Q: What does the starting design look like, and how does it sit on its target?

Target, a surface-adhesin E family protein from Acidisoma: MKPHAASILLPLLALGPACHAHAASARQGGWQGLDVTGPIARYVDDTNIVRSGEDVILWRLQDFRDRVTVGGKRIRSIRYQVEYDCNAQLRRGLYYEMYSGHMAGGKLVGLSYAMDNWREVASGAGMRIACGFHEDTKNSVSLAEQPQ

Starting minibinder: MKSASITEDDIAEIRLSNPDEIAKVIVYFKTDDKEYEAEATFDPDTEIWRANAAPIGLKPTSKVLIAVAAYDKDGDLIQGDSVLMTKAELMAMR

A: Nothing here is measured in a lab: the structures are predicted, and each effect is judged by the model's interface score. The binder's strands lie against a target sheet and neighboring loop. Binder Leu65, Ala67, Ser82 and Leu84 cover target Ile57, Leu94 and Tyr95, while Tyr28, Lys30 and Leu77 meet the target stretch from Leu108 to Met115. Binder Asp81 hydrogen-bonds to Tyr95 through the backbone, and Asp32 and Lys63 form salt bridges.

Q: Mutations are always in the binder, and each step is compared with the parent sequence, the best so far. What about Gly80Ala with Leu84Ala? In one strand, Gly80 grazes target Tyr95, Glu97, Leu108 and Leu111, and Leu84 rests on Ile57 and Leu94.

A: Predicted affinity falls sharply, and the binder cannot be placed reliably. A methyl at 80 may crowd the interface, while alanine at 84 probably leaves hydrophobic surface uncovered.

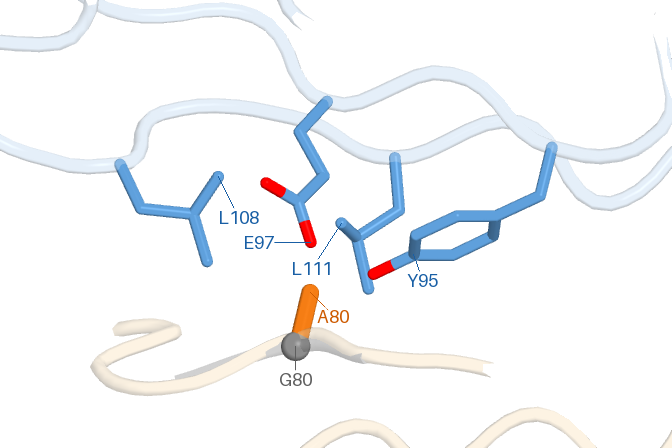
Gly80Ala near target Tyr95, Glu97, Leu108 and Leu111, with the old side chain gray, the new orange and target residues blue. Here and below, any dashes link polar atoms that lie close in one sampled model; only those that persist from model to model count as bonds in the text.

Q: And Leu77Phe with Glu89Ser? Loop residue Leu77 lies against target Leu108, Gly110 and Leu111; helical Glu89 skims Ser52.

A: The pair is far inferior by the score, with an uncertain binding mode. A rigid ring may fit poorly where leucine sat, though Glu89Ser could contribute.

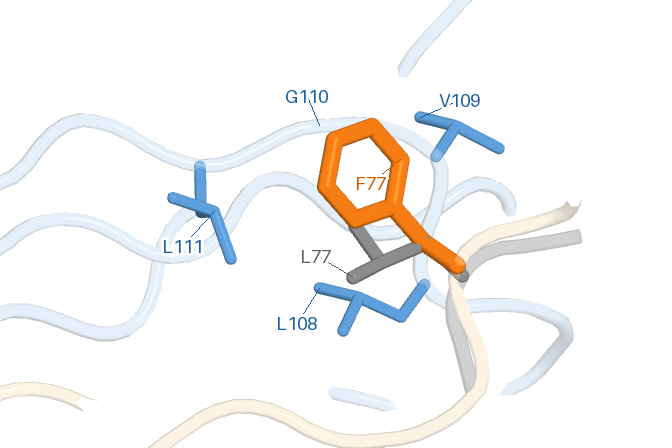
Leu77Phe beside target Leu108, Val109, Gly110 and Leu111.

Q: What do Ser82Ala and Leu84Phe do? Ser82 hydrogen-bonds to target Gln81 and touches Tyr95, and Leu84 meets Ile57 and Leu94.

A: They bring a large predicted gain and become the parent sequence. Ala82 gives up the hydrogen bond but keeps Tyr95. Phe84 adds target Glu83 and Met115 to leucine's contacts, so the broader ring plausibly fills the patch better, although the two mutations share the credit.

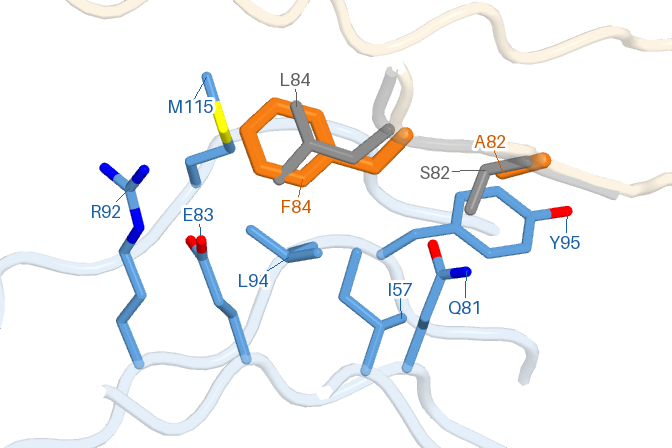
Leu84Phe and Ser82Ala among target Ile57, Gln81, Glu83, Leu94, Tyr95 and Met115.

Q: How about Glu35Asn with Phe84Met? Strand residue Glu35 brushes target Tyr113, and Phe84 spans Ile57, Glu83, Leu94 and Met115.

A: This variant ranks lower. Asn35 has no lasting contact, and Met84 loses Glu83, although Ala82 gains a backbone hydrogen bond to target Gln81. Flexible methionine may fill the space less well than a flat ring.

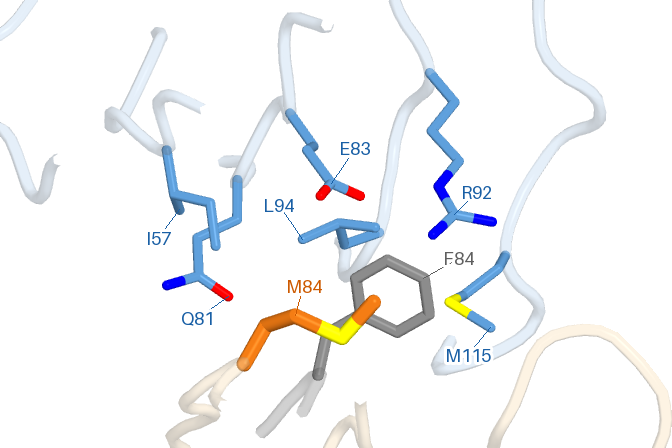
Phe84Met with target Ile57, Glu83, Leu94 and Met115.

Q: Ala69Ser and Ile78Leu alter strand residues that lightly touch target Leu111 and Leu108, respectively. What happens?

A: Predicted affinity falls. Both contacts stay faint, while target Tyr113 trades binder Leu65 for Ala67. Serine's hydroxyl may suit a leucine neighbor poorly, but the contacts offer no clear explanation.

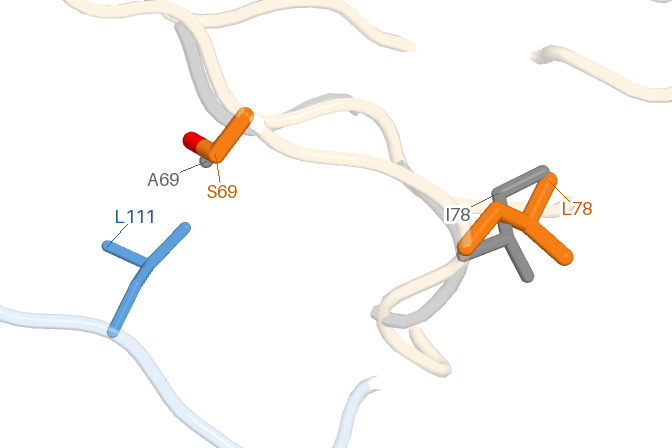
Ala69Ser and Ile78Leu near target Leu111.

Q: What of Tyr28Met with Lys30Ile, in a strand where Tyr28 leans on target Tyr113 and Lys30 on Met115?

A: The result is a large predicted loss. Met28 still meets Tyr113 and Ile30 touches both target residues, but Leu65 loses Tyr113. Giving up the aromatic pairing or the long, charged side chain could be responsible.

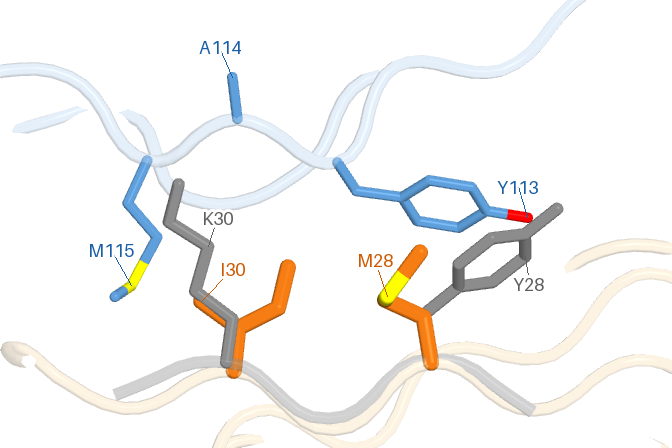
Lys30Ile and Tyr28Met facing target Tyr113, Ala114 and Met115.

Q: And Lys30Phe with Leu77Tyr, replacing the contacts with target Met115 and with Leu108, Gly110 and Leu111?

A: The design ranks far lower, and its placement is doubtful. Tyrosine may be too bulky at 77, as phenylalanine may have been, but position 30 also loses its charge.

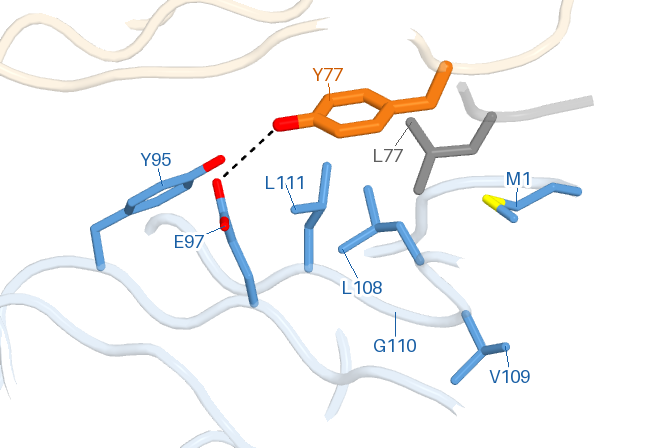
Leu77Tyr near target Tyr95, Glu97 and Leu108 through Leu111.

Q: Suppose Leu77Tyr comes with Phe84Lys, changing the residues over target Leu108 to Leu111 and over Ile57 and Leu94?

A: That is far inferior by the score, with no dependable arrangement. Besides the ring at 77, it puts a charge on a largely hydrophobic patch, which is probably costly despite nearby target Glu83.

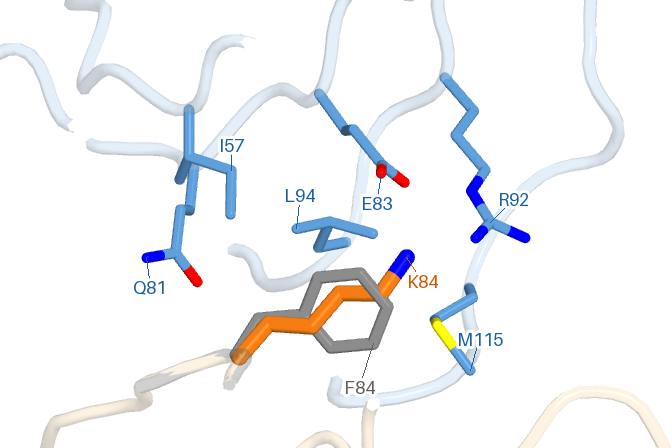
Phe84Lys amid target Ile57, Glu83, Arg92, Leu94 and Met115.

Q: What follows from Lys30Arg and Asp76Asn? Lys30 touches target Met115, while loop residue Asp76 has no regular partner.

A: Predicted affinity rises, and both are carried forward. Arg30 reaches target Tyr113, Ala114 and Met115, and binder Lys63 now meets Ile57. Arginine's broad, flat tip may cover the loop better. Asn76 stays out of contact, though removing a negative charge could matter.

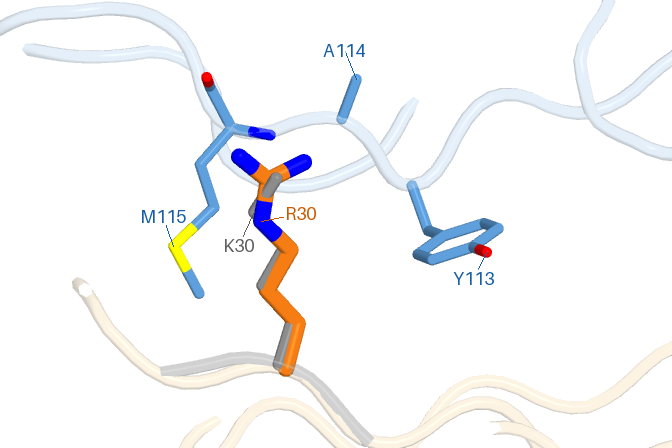
Lys30Arg against target Tyr113, Ala114 and Met115.

Q: How do Leu77Met and Ala82Leu fare? Leu77 sits on target Leu108, Gly110 and Leu111, and Ala82 on Tyr95.

A: They give a large predicted loss and no trustworthy pose. Leucine may overfill position 82, or 77 may need leucine's branched shape as well as its hydrophobicity.

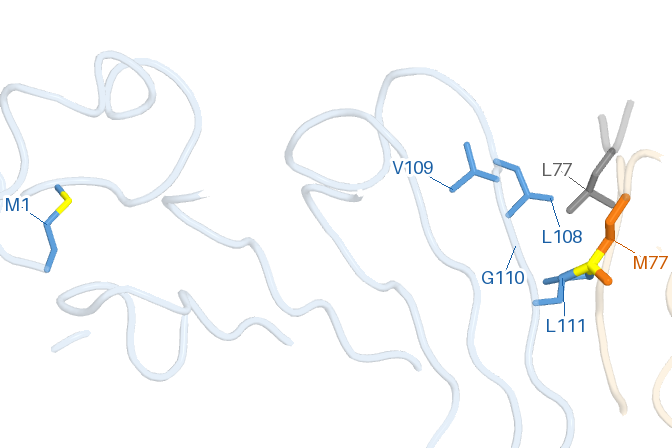
Leu77Met alongside target Leu108 through Leu111.

Q: What about Arg30Gln with Glu35Asp? Arg30 covers target Tyr113 through Met115, and Glu35 just reaches Tyr113.

A: Predicted affinity falls steeply, leaving the complex poorly defined. Glutamine is shorter and neutral, so lost reach or charge may be to blame, though Asp35 could play a part.

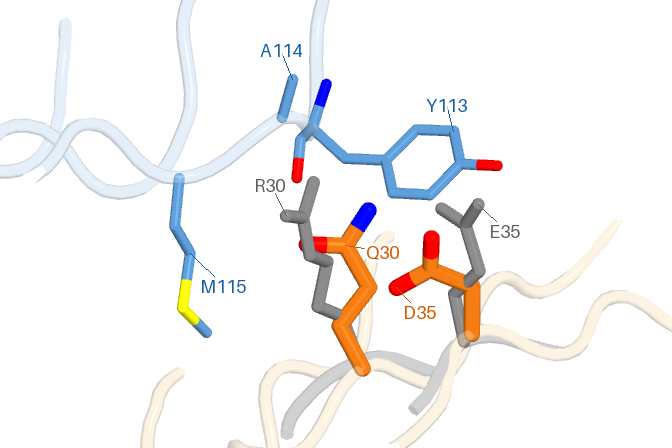
Arg30Gln and Glu35Asp by target Tyr113, Ala114 and Met115.

Q: And Glu35Arg with Thr86Ser? Glu35 grazes target Tyr113, and loop residue Thr86 makes no consistent contact.

A: This pair is superior by the score and joins the parent sequence. Neither new residue holds a target contact, and Arg30 keeps only Met115, so contacts do not explain the gain. A more positive binder surface is one possibility.

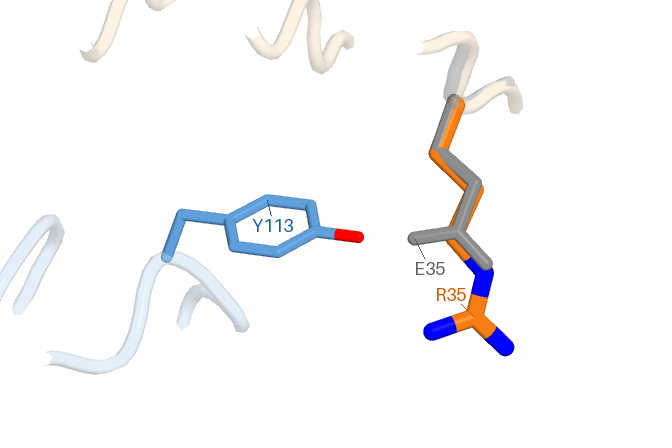
Glu35Arg near target Tyr113.

Q: What comes of Tyr28Leu and Ala82Val, whose old side chains meet target Tyr113 and Tyr95, respectively?

A: The variant ranks much lower. Leu28 keeps Tyr113, Val82 adds Trp59, and binder Ala67 and Val68 gain contacts with Tyr113. However, Lys63 loses Ile57, Leu65 loses Tyr113, and Asp81 loses a salt bridge to target Arg79. Branching at 82 or the missing ring at 28 may shift the binder into a poorer fit.

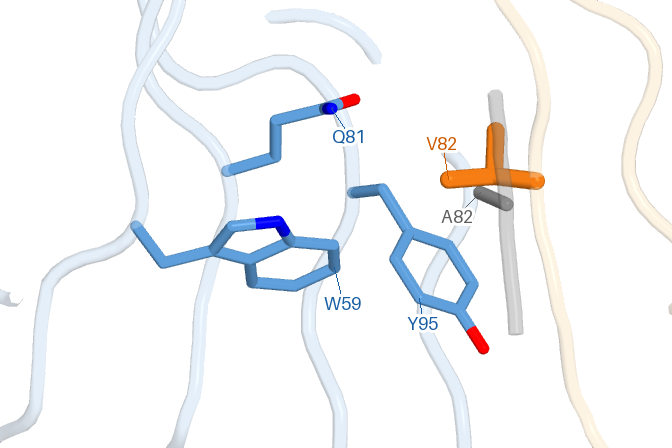
Ala82Val with target Trp59, Gln81 and Tyr95.

Q: How about Lys63Arg with Leu65Met? From its loop Lys63 touches target Ile57, and strand residue Leu65 contacts Leu94 and Tyr113.

A: It is a predicted loss. Arg63 forms salt bridges with target Asp55 and Glu83 but approaches positive Arg92. Met65 swaps its contacts for Met115, and Asp81's bridge to Arg79 disappears. The new charge pairs apparently fail to offset repulsion and lost packing.

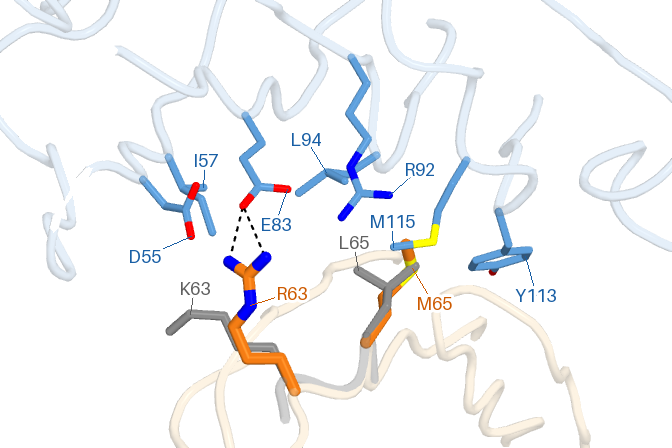
Leu65Met and Lys63Arg near target Asp55, Ile57, Glu83, Arg92, Leu94, Tyr113 and Met115.

Q: And Arg30Lys with Ala69Leu, where Arg30 lies on target Met115 and Ala69 skims Leu111?

A: Together they are inferior by the score. Lys30 retains Met115 and Leu69 presses more firmly on Leu111, so the contacts reveal no obvious defect. The result is consistent with a preference for arginine at 30 or alanine at 69.

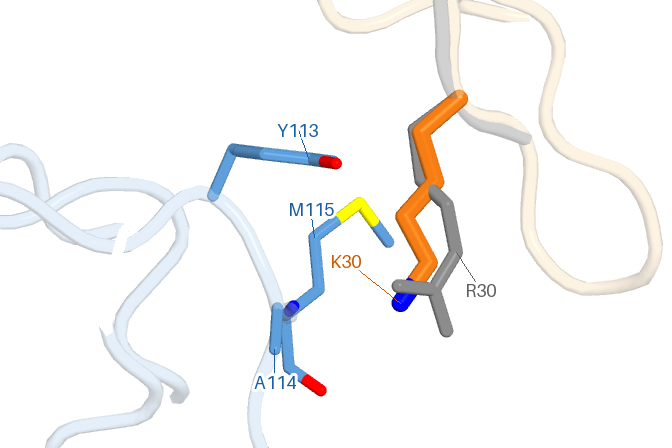
Arg30Lys facing target Tyr113, Ala114 and Met115.

Q: What do Lys63Leu and Ala82Tyr do, given that Lys63 meets target Ile57 and Ala82 meets Tyr95?

A: Predicted affinity drops heavily, and no reliable pose emerges. Tyrosine is probably too large for 82, and leucine removes a positive charge near target Asp55 and Glu83.

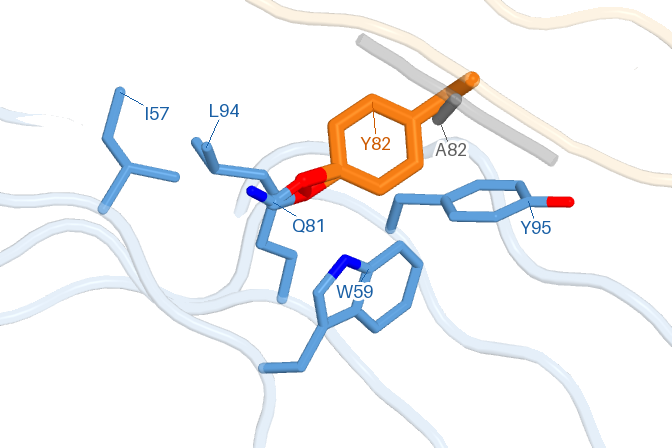
Ala82Tyr among target Ile57, Trp59, Gln81, Leu94 and Tyr95.

Q: Which design is best overall?

A: The one carrying Lys30Arg, Glu35Arg, Asp76Asn, Ser82Ala, Leu84Phe and Thr86Ser. It ranks far higher than the start, with a confidently predicted interface.

Final sequence: MKSASITEDDIAEIRLSNPDEIAKVIVYFRTDDKRYEAEATFDPDTEIWRANAAPIGLKPTSKVLIAVAAYDKDGNLIQGDAVFMSKAELMAMR

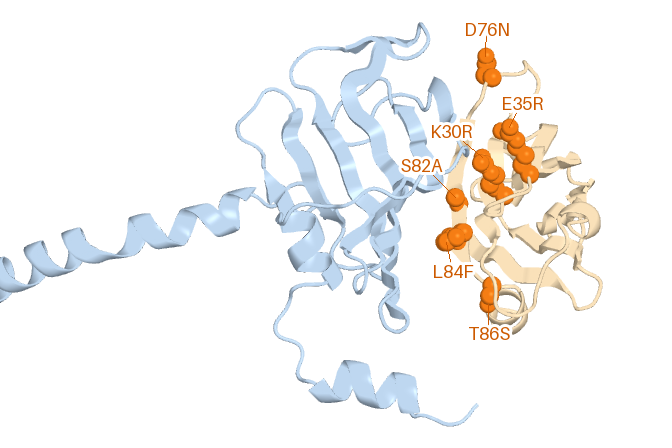
The whole final complex, with the target pale blue, the binder pale orange and side chains that differ from the start as orange spheres.

Q: What does this target want from a binder?

A: Every step pairs two mutations, so individual preferences are inferences. The predictions favor phenylalanine at binder position 84, over target Ile57, Leu94 and Met115, and a small alanine at 82 against Tyr95. They favor leucine at 77 on the Leu108 to Leu111 stretch, leucine at 65 between Leu94 and Tyr113, tyrosine at 28 against Tyr113, and arginine at 30 on Met115.

The best design also keeps Ala67 against target Tyr95, Lys63 on Ile57, Asp32 paired with Arg92, and Asp81 paired with Arg79 while hydrogen-bonding to Tyr95 through the backbone.

The predictions argue against bulk at 82, rings at 77, a small or charged residue at 84, and neutral replacements at 30. Extra contacts or salt bridges are no guarantee of a predicted gain, especially when existing packing is lost.